User: The target is a sugar phosphate isomerase/epimerase family protein from Anaerococcus.

Target sequence: MKLIGLCSVTFRDKSVDEIVDLAIENGLNYIEWGADIHLPPGDFEKAERIKNICQKNNIFYSYGSYFKYKEDDDINLVLATAEVLGAKDVRIWAKRISSKDISTLEYEKFIRVSKEICDKAKNKNININFENHRKTLTDTTKSAKKLLADIDKDNLYMYWQPQAGNNTSERLEAIDILKDKISNVHVFNWDDEFNRYPLKDARDEWKSYVDKLGDDRAYLLEFVEGDSIEQFREDAKVLKEIIGG

Starting minibinder: MTEKERKETIEQTKKILYYLISRTGKADSAEYYEVLLILDDLKKMSDEELWNSYLKYLGQALA

This is the structural model for those sequences.
Amino acid sequence: MKLIGLCSVTFRDKSVDEIVDLAIENGLNYIEWGADIHLPPGDFEKAERIKNICQKNNIFYSYGSYFKYKEDDDINLVLATAEVLGAKDVRIWAKRISSKDISTLEYEKFIRVSKEICDKAKNKNININFENHRKTLTDTTKSAKKLLADIDKDNLYMYWQPQAGNNTSERLEAIDILKDKISNVHVFNWDDEFNRYPLKDARDEWKSYVDKLGDDRAYLLEFVEGDSIEQFREDAKVLKEIIGG
Amino acid sequence: MTEKERKETIEQTKKILYYLISRTGKADSAEYYEVLLILDDLKKMSDEELWNSYLKYLGQALA
Repeated sequence: MKLIGLCSVTFRDKSVDEIVDLAIENGLNYIEWGADIHLPPGDFEKAERIKNICQKNNIFYSYGSYFKYKEDDDINLVLATAEVLGAKDVRIWAKRISSKDISTLEYEKFIRVSKEICDKAKNKNININFENHRKTLTDTTKSAKKLLADIDKDNLYMYWQPQAGNNTSERLEAIDILKDKISNVHVFNWDDEFNRYPLKDARDEWKSYVDKLGDDRAYLLEFVEGDSIEQFREDAKVLKEIIGG
Repeated sequence: MTEKERKETIEQTKKILYYLISRTGKADSAEYYEVLLILDDLKKMSDEELWNSYLKYLGQALA
């Protein structure tokens, strides 16, 4: 069974029920629930409700937390919320500082804390996932590979997405280098200035990514042009063709 | 202002800020992250400062 879905934060102005209905309408079976609007950490009643709705509709899911190693962040609350939700995958941010700017001392602390986070997550059967992203320690392929190796935990992975500032060849190389640690994939079509375009305009590019990544992971639509339901519907059809065809 | 009213005001401000970012048509996740920092500041404000901030952002959204 192929896992094709969306990030809930594609539509921050829609309710949980509206997001589930949208997934069903488009034949999608996976939702990454964003922790900023749709499932704030500690909202255990909402976590249970989301779990029940998704399970009733045969929808798989993950938890997109905004934990970023700040003093006020509470990893225990994030993991407890994910446990109530029944999510096996939790996204966290590899801090909010570029890899070139972090001191050796803070990097060593980040590694030590990350090992502890992964151990806590493993006790709850949760995988921890970073994401390649500007203004984080995973902002380059080299830095991501290094930190995954330095943390060295069997429940640690990262998501992959088409990062602005990289061309197709650089993206394919990043996939090759990181492939055995890439879990889920965020799918969209944008340029280096974050202008968004229909996915069909990048069909061949995305086919090349999917060919390298394989179909044994979730592919999740995000950043749809114009926040448009109609454009999302078209993109969902295109993505299913790329993966299925 | 009650604690419930403060939470509702902060929640409405979050929705307004996300709307303002989204209407640009060209934001990545870092832009949405900035909202979380603003919300942290709002939680530390007095009732009057919080309400005035809400009205400011609401005015921008209606402009």

All structures and binding effects here are computed, not measured.

I'm thinking about Q12A/K14R/L20I for the binder. Worth it?

Reply: Probably, yes. A gain in binding is predicted, and this variant becomes the template. In helix 1, Arg14 still rests against target Ile37 but loses lysine's hydrogen bond to the target's Asp36 backbone. Binder positions 12 and 20 make no lasting target contact before or after, so the contacts don't explain the gain.

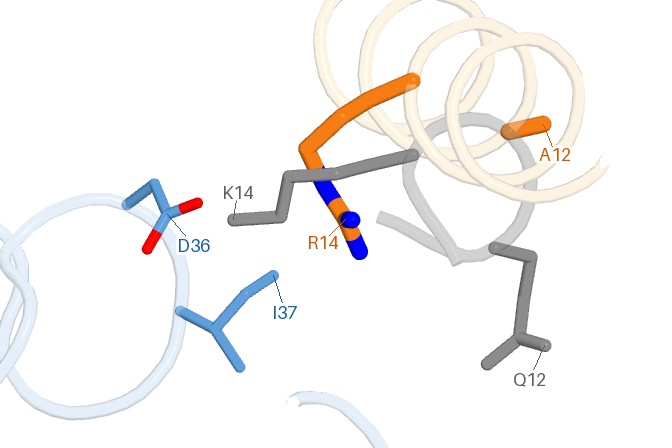
K14R and Q12A near target Asp36 and Ile37, with old side chains gray, new ones orange and target residues blue. These views use one predicted model apiece and draw its polar contacts as dashes; a bond that most other predictions lack is treated as absent in the text.

User: Any binding benefit from R14V/D28Y/L37D?

Reply: None; a large loss is predicted. In the binder's loop, Tyr28 trades aspartate's salt bridge with target Arg134 for a hydrogen bond to His133. Val14 still meets target Ile37, and Asp37 pairs with target Lys70. But the pose shifts, and binder Lys26 leaves target Phe194 and Asn195, perhaps outweighing the new bonds.

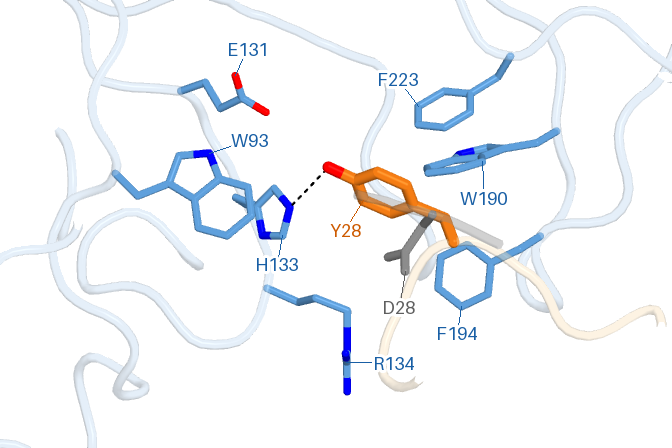
D28Y among target His133, Arg134, Trp190 and Phe223.

User: Does K26R/Y33K/L36P improve binding, or is it a liability?

Reply: It's a major predicted liability, with no reliable pose. In the template's helix 2, Tyr33 lies against target Lys68, Trp93 and Arg96, and Leu36 against target Asp36 and Tyr66. Lysine may be repelled by those positive residues, and proline may distort the helix.

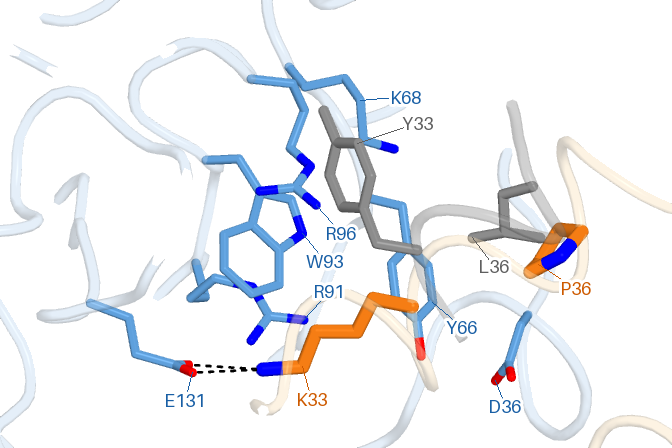
Y33K and L36P near target Tyr66, Lys68, Trp93 and Arg96.

User: Say we engineered in K26Q/A30D/D40G. Gain, loss, or no real change?

Reply: A large predicted loss, and the binder's placement is uncertain. Glycine removes Asp40's salt bridge to target Lys68 and may loosen helix 2. The other mutations replace side chains that meet target Phe194, Asn195 and Arg134.

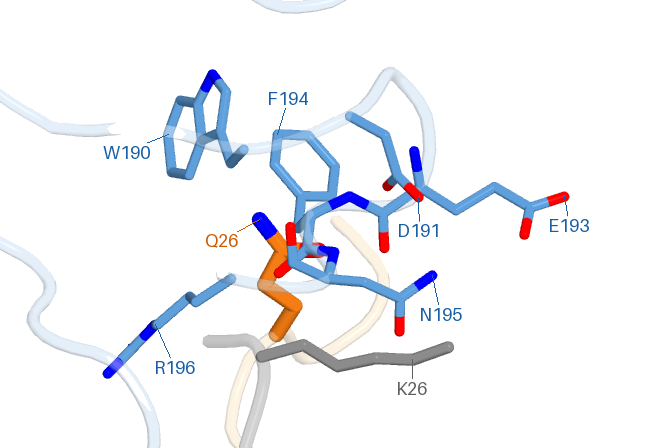
K26Q overlaid on the template pose, near target Glu193, Phe194 and Asn195.

User: I'm considering A27L/D28F/Y32R. Worth it?

Reply: Probably not; binding is predicted to fall sharply. No dependable pose emerges, but Arg32 would put a positive charge where tyrosine touches target Arg12. Extra loop bulk might also disturb the hydrogen bond from Ala27's backbone to target Arg196.

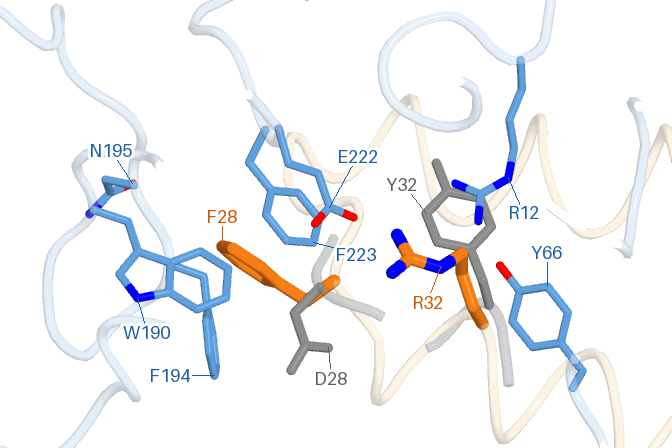
D28F and Y32R overlaid on the template pose, near target Arg12, Trp190 and Phe194.

User: Any benefit from K26S/A27W/A30L?

Reply: None. Predicted binding is far worse, and the pose is unresolved. Serine shortens the side chain lying along target Phe194 and Asn195, while replacing both alanines may crowd target Arg196 and Arg134.

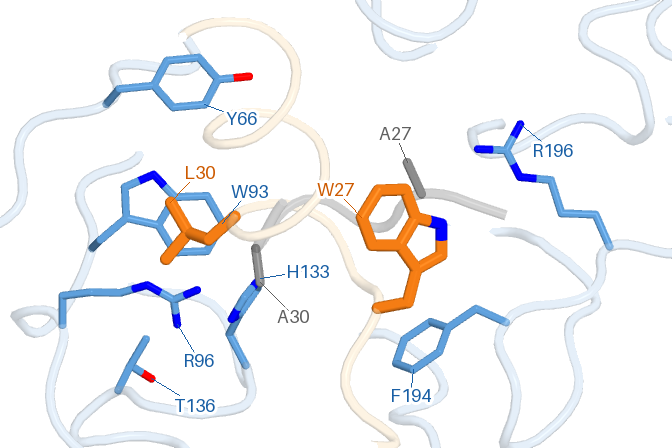
A30L and A27W near target Trp93, Phe194 and Arg196.

User: Does S29R/A30Y/Y33R help binding or hurt it?

Reply: It's predicted to hurt badly, leaving no trustworthy pose. The template's small Ser29 and Ala30 start helix 2 close to target Trp93, His133 and Arg134, where larger residues may not fit. Arg33 would also face the target's positive Lys68 and Arg96.

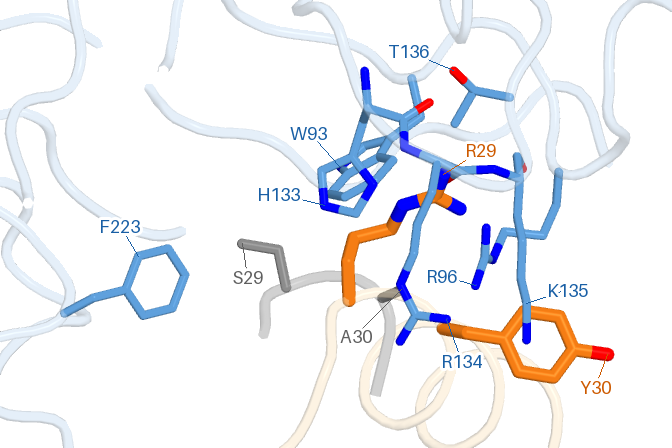
S29R and A30Y overlaid on the template pose, near target Trp93, His133 and Arg134.

User: Say we introduced D28W/S29F/L37E. Gain, loss, or no change?

Reply: A steep predicted loss. With the pose in doubt, I can only infer that two large rings crowd the region around target Trp93, His133 and Trp190. Glutamate also gives up Leu37's nonpolar contact with target Lys68 and Lys70.

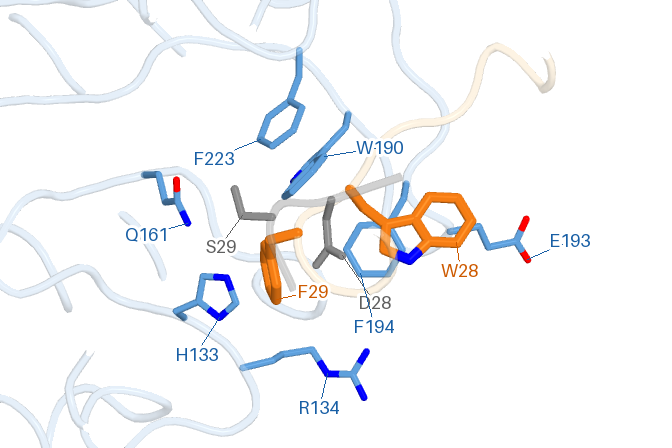
S29F and D28W near target His133, Trp190 and Phe194.

User: What about R14F/E34N/L37K? Worth it?

Reply: Probably not; much weaker binding is expected, with no settled pose. Asparagine cannot keep Glu34's salt bridge to target Arg96, and Lys37 may repel target Lys68 and Lys70. Phe14's effect beside target Ile37 can't be separated out.

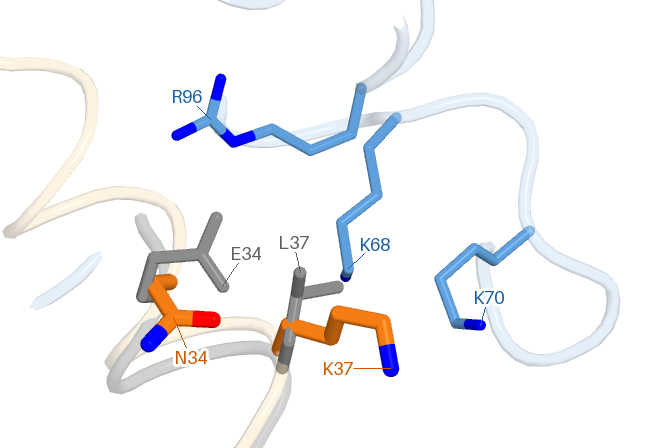
L37K and E34N overlaid on the template pose, near target Lys68, Lys70 and Arg96.

User: Any binding benefit from D28E/E31Q/E34D?

Reply: Yes, a predicted benefit, making this the new template. Glu28 stays against target Trp190 and Phe194 but loses the Arg134 salt bridge, and Gln31 drops a marginal contact with that arginine. The shorter Asp34 keeps the bridge to target Arg96, while binder Ala30 now reaches target Trp93. Helix 2 may sit better, though no single mutation can take credit.

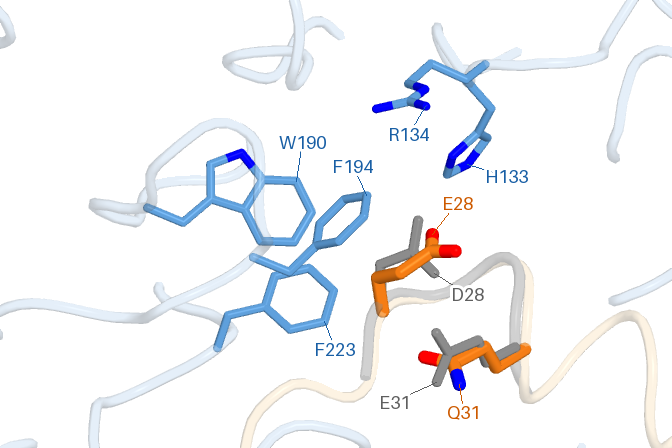
D28E and E31Q near target Arg134, Trp190 and Phe194.

User: Does K26D/D34G/K44M improve binding, or is it a liability?

Reply: It's a severe predicted liability, without a credible pose. The template's Lys26 hydrogen-bonds to the backbone of target Glu193, where aspartate is probably a poor substitute. Gly34 forfeits the bridge to target Arg96. Lys44 only grazes target Asp72, so it may matter less.

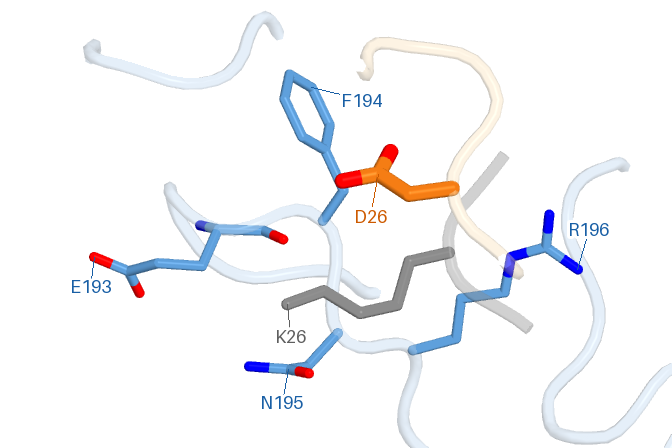
K26D overlaid on the template pose, near target Glu193, Phe194 and Asn195.

User: Suppose we put in R14Q/Y33F/L36S. Gain, loss, or no real change?

Reply: A large predicted loss. Phe33 keeps tyrosine's partners, but Ser36 loses leucine's packing against target Asp36 and Tyr66, and Gln14 only brushes target Ile37. Lys26's hydrogen bond and Ala30's contact with target Trp93 also disappear, suggesting a looser fit overall.

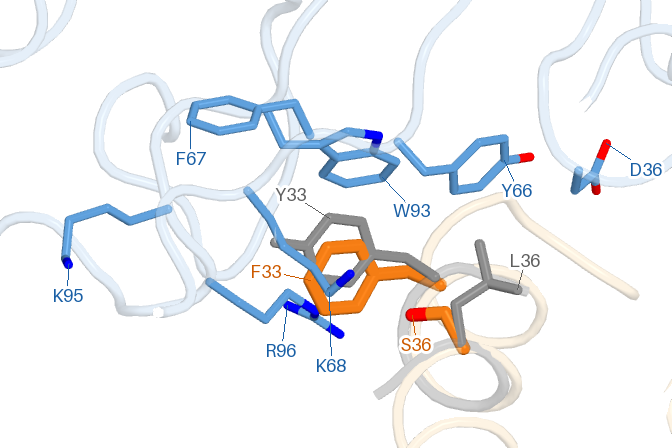
Y33F and L36S near target Asp36, Tyr66, Lys68 and Trp93.

User: I'm thinking about E28Y/Y32D/Y33W. Worth it?

Reply: Probably not; modelled binding drops steeply, and the pose is unclear. Asp32 could attract target Arg12 but removes the ring resting there. Tyr28 and Trp33 may be too bulky beside target Trp190 and Trp93, respectively.

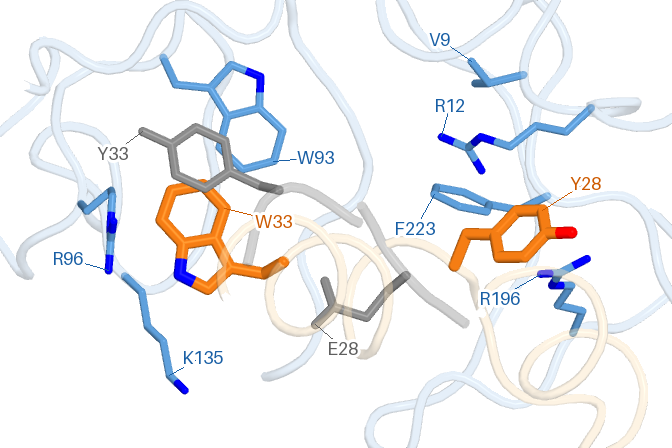
Y33W and E28Y near target Trp93, Arg96 and Phe223.

User: Any benefit from R14K/K26H/Y33R?

Reply: None; binding is predicted to be far weaker, with no firm placement. Lys14 is accommodated in the starting design, so suspicion falls on His26, which may not reach the target's Glu193 backbone, and Arg33, which would sit among positive charges.

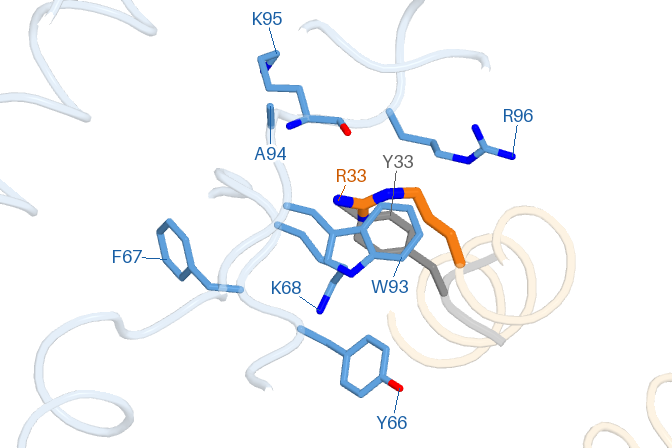
Y33R overlaid on the template pose, near target Lys68, Trp93 and Arg96.

User: Is E28L/Y33F/L37W an improvement or a liability?

Reply: A serious predicted liability. Phe33 and Trp37 keep their predecessors' partners, and binder Asp41 gains a salt bridge to target Lys70. However, Leu28 retains target Phe194 without Trp190, and binder Ala30 leaves target Trp93. Those losses may contribute, though they hardly explain so large a drop.

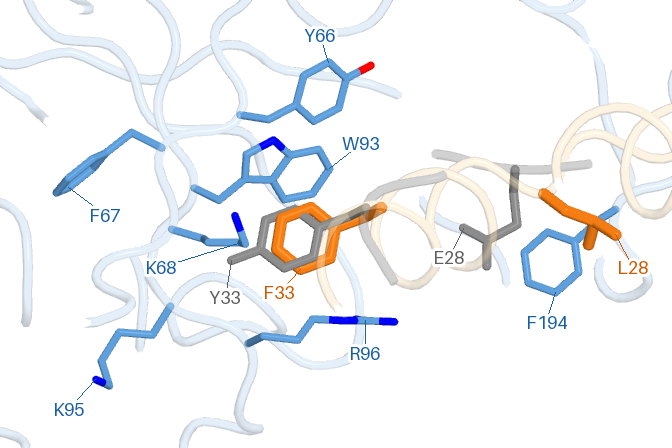
Y33F and E28L near target Lys68, Trp93 and Phe194.

User: Say we engineered in A27D/D34E/L37Y. Gain, loss, or no change?

Reply: A heavy predicted loss, with no convincing pose. Glu34 bridges to target Arg96 in the earlier template, so likelier causes are Asp27 disturbing the loop near target Arg196, or Tyr37 crowding target Lys68 and Lys70.

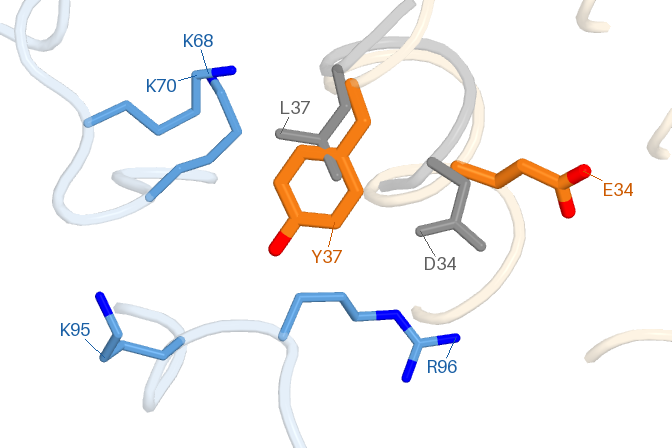
L37Y and D34E overlaid on the template pose, near target Lys68, Lys70 and Arg96.

User: Which design is best overall?

Reply: The template carrying Q12A/K14R/L20I/D28E/E31Q/E34D, which has a confident pose and is predicted to bind far better than the start.

Its sequence: MTEKERKETIEATRKILYYIISRTGKAESAQYYDVLLILDDLKKMSDEELWNSYLKYLGQALA

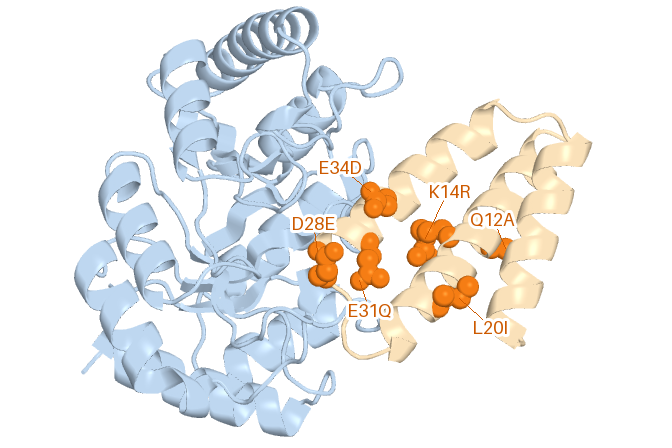
The final complex, with the target pale blue, the binder pale orange and side chains that differ from the start as orange spheres.

User: What does this target want from a binder?

Reply: The predictions favor a closely fitted loop and helix 2. In the loop, that means Lys26 reaching the target's Glu193 backbone, Ala27's backbone bonding to target Arg196, and Glu28 against target Trp190 and Phe194. A salt bridge to target Arg134 appears dispensable.

Along helix 2, they favor small residues at 29 and 30 beside target Trp93, tyrosines at 32 and 33 against target Arg12 and Trp93, and leucines at 36 and 37 against target Tyr66, Lys68 and Lys70. Acids at 34 and 40 pair with target Arg96 and Lys68. From helix 1, Arg14 and Tyr18 cover target Ile37, with the tyrosine also hydrogen-bonding to target Asp36.

They disfavor bulky replacements at binder positions 27 through 30, positive charge at 32, 33 or 37, and glycine or proline within helix 2. Because every variant combines mutations, these preferences for individual positions remain inferences.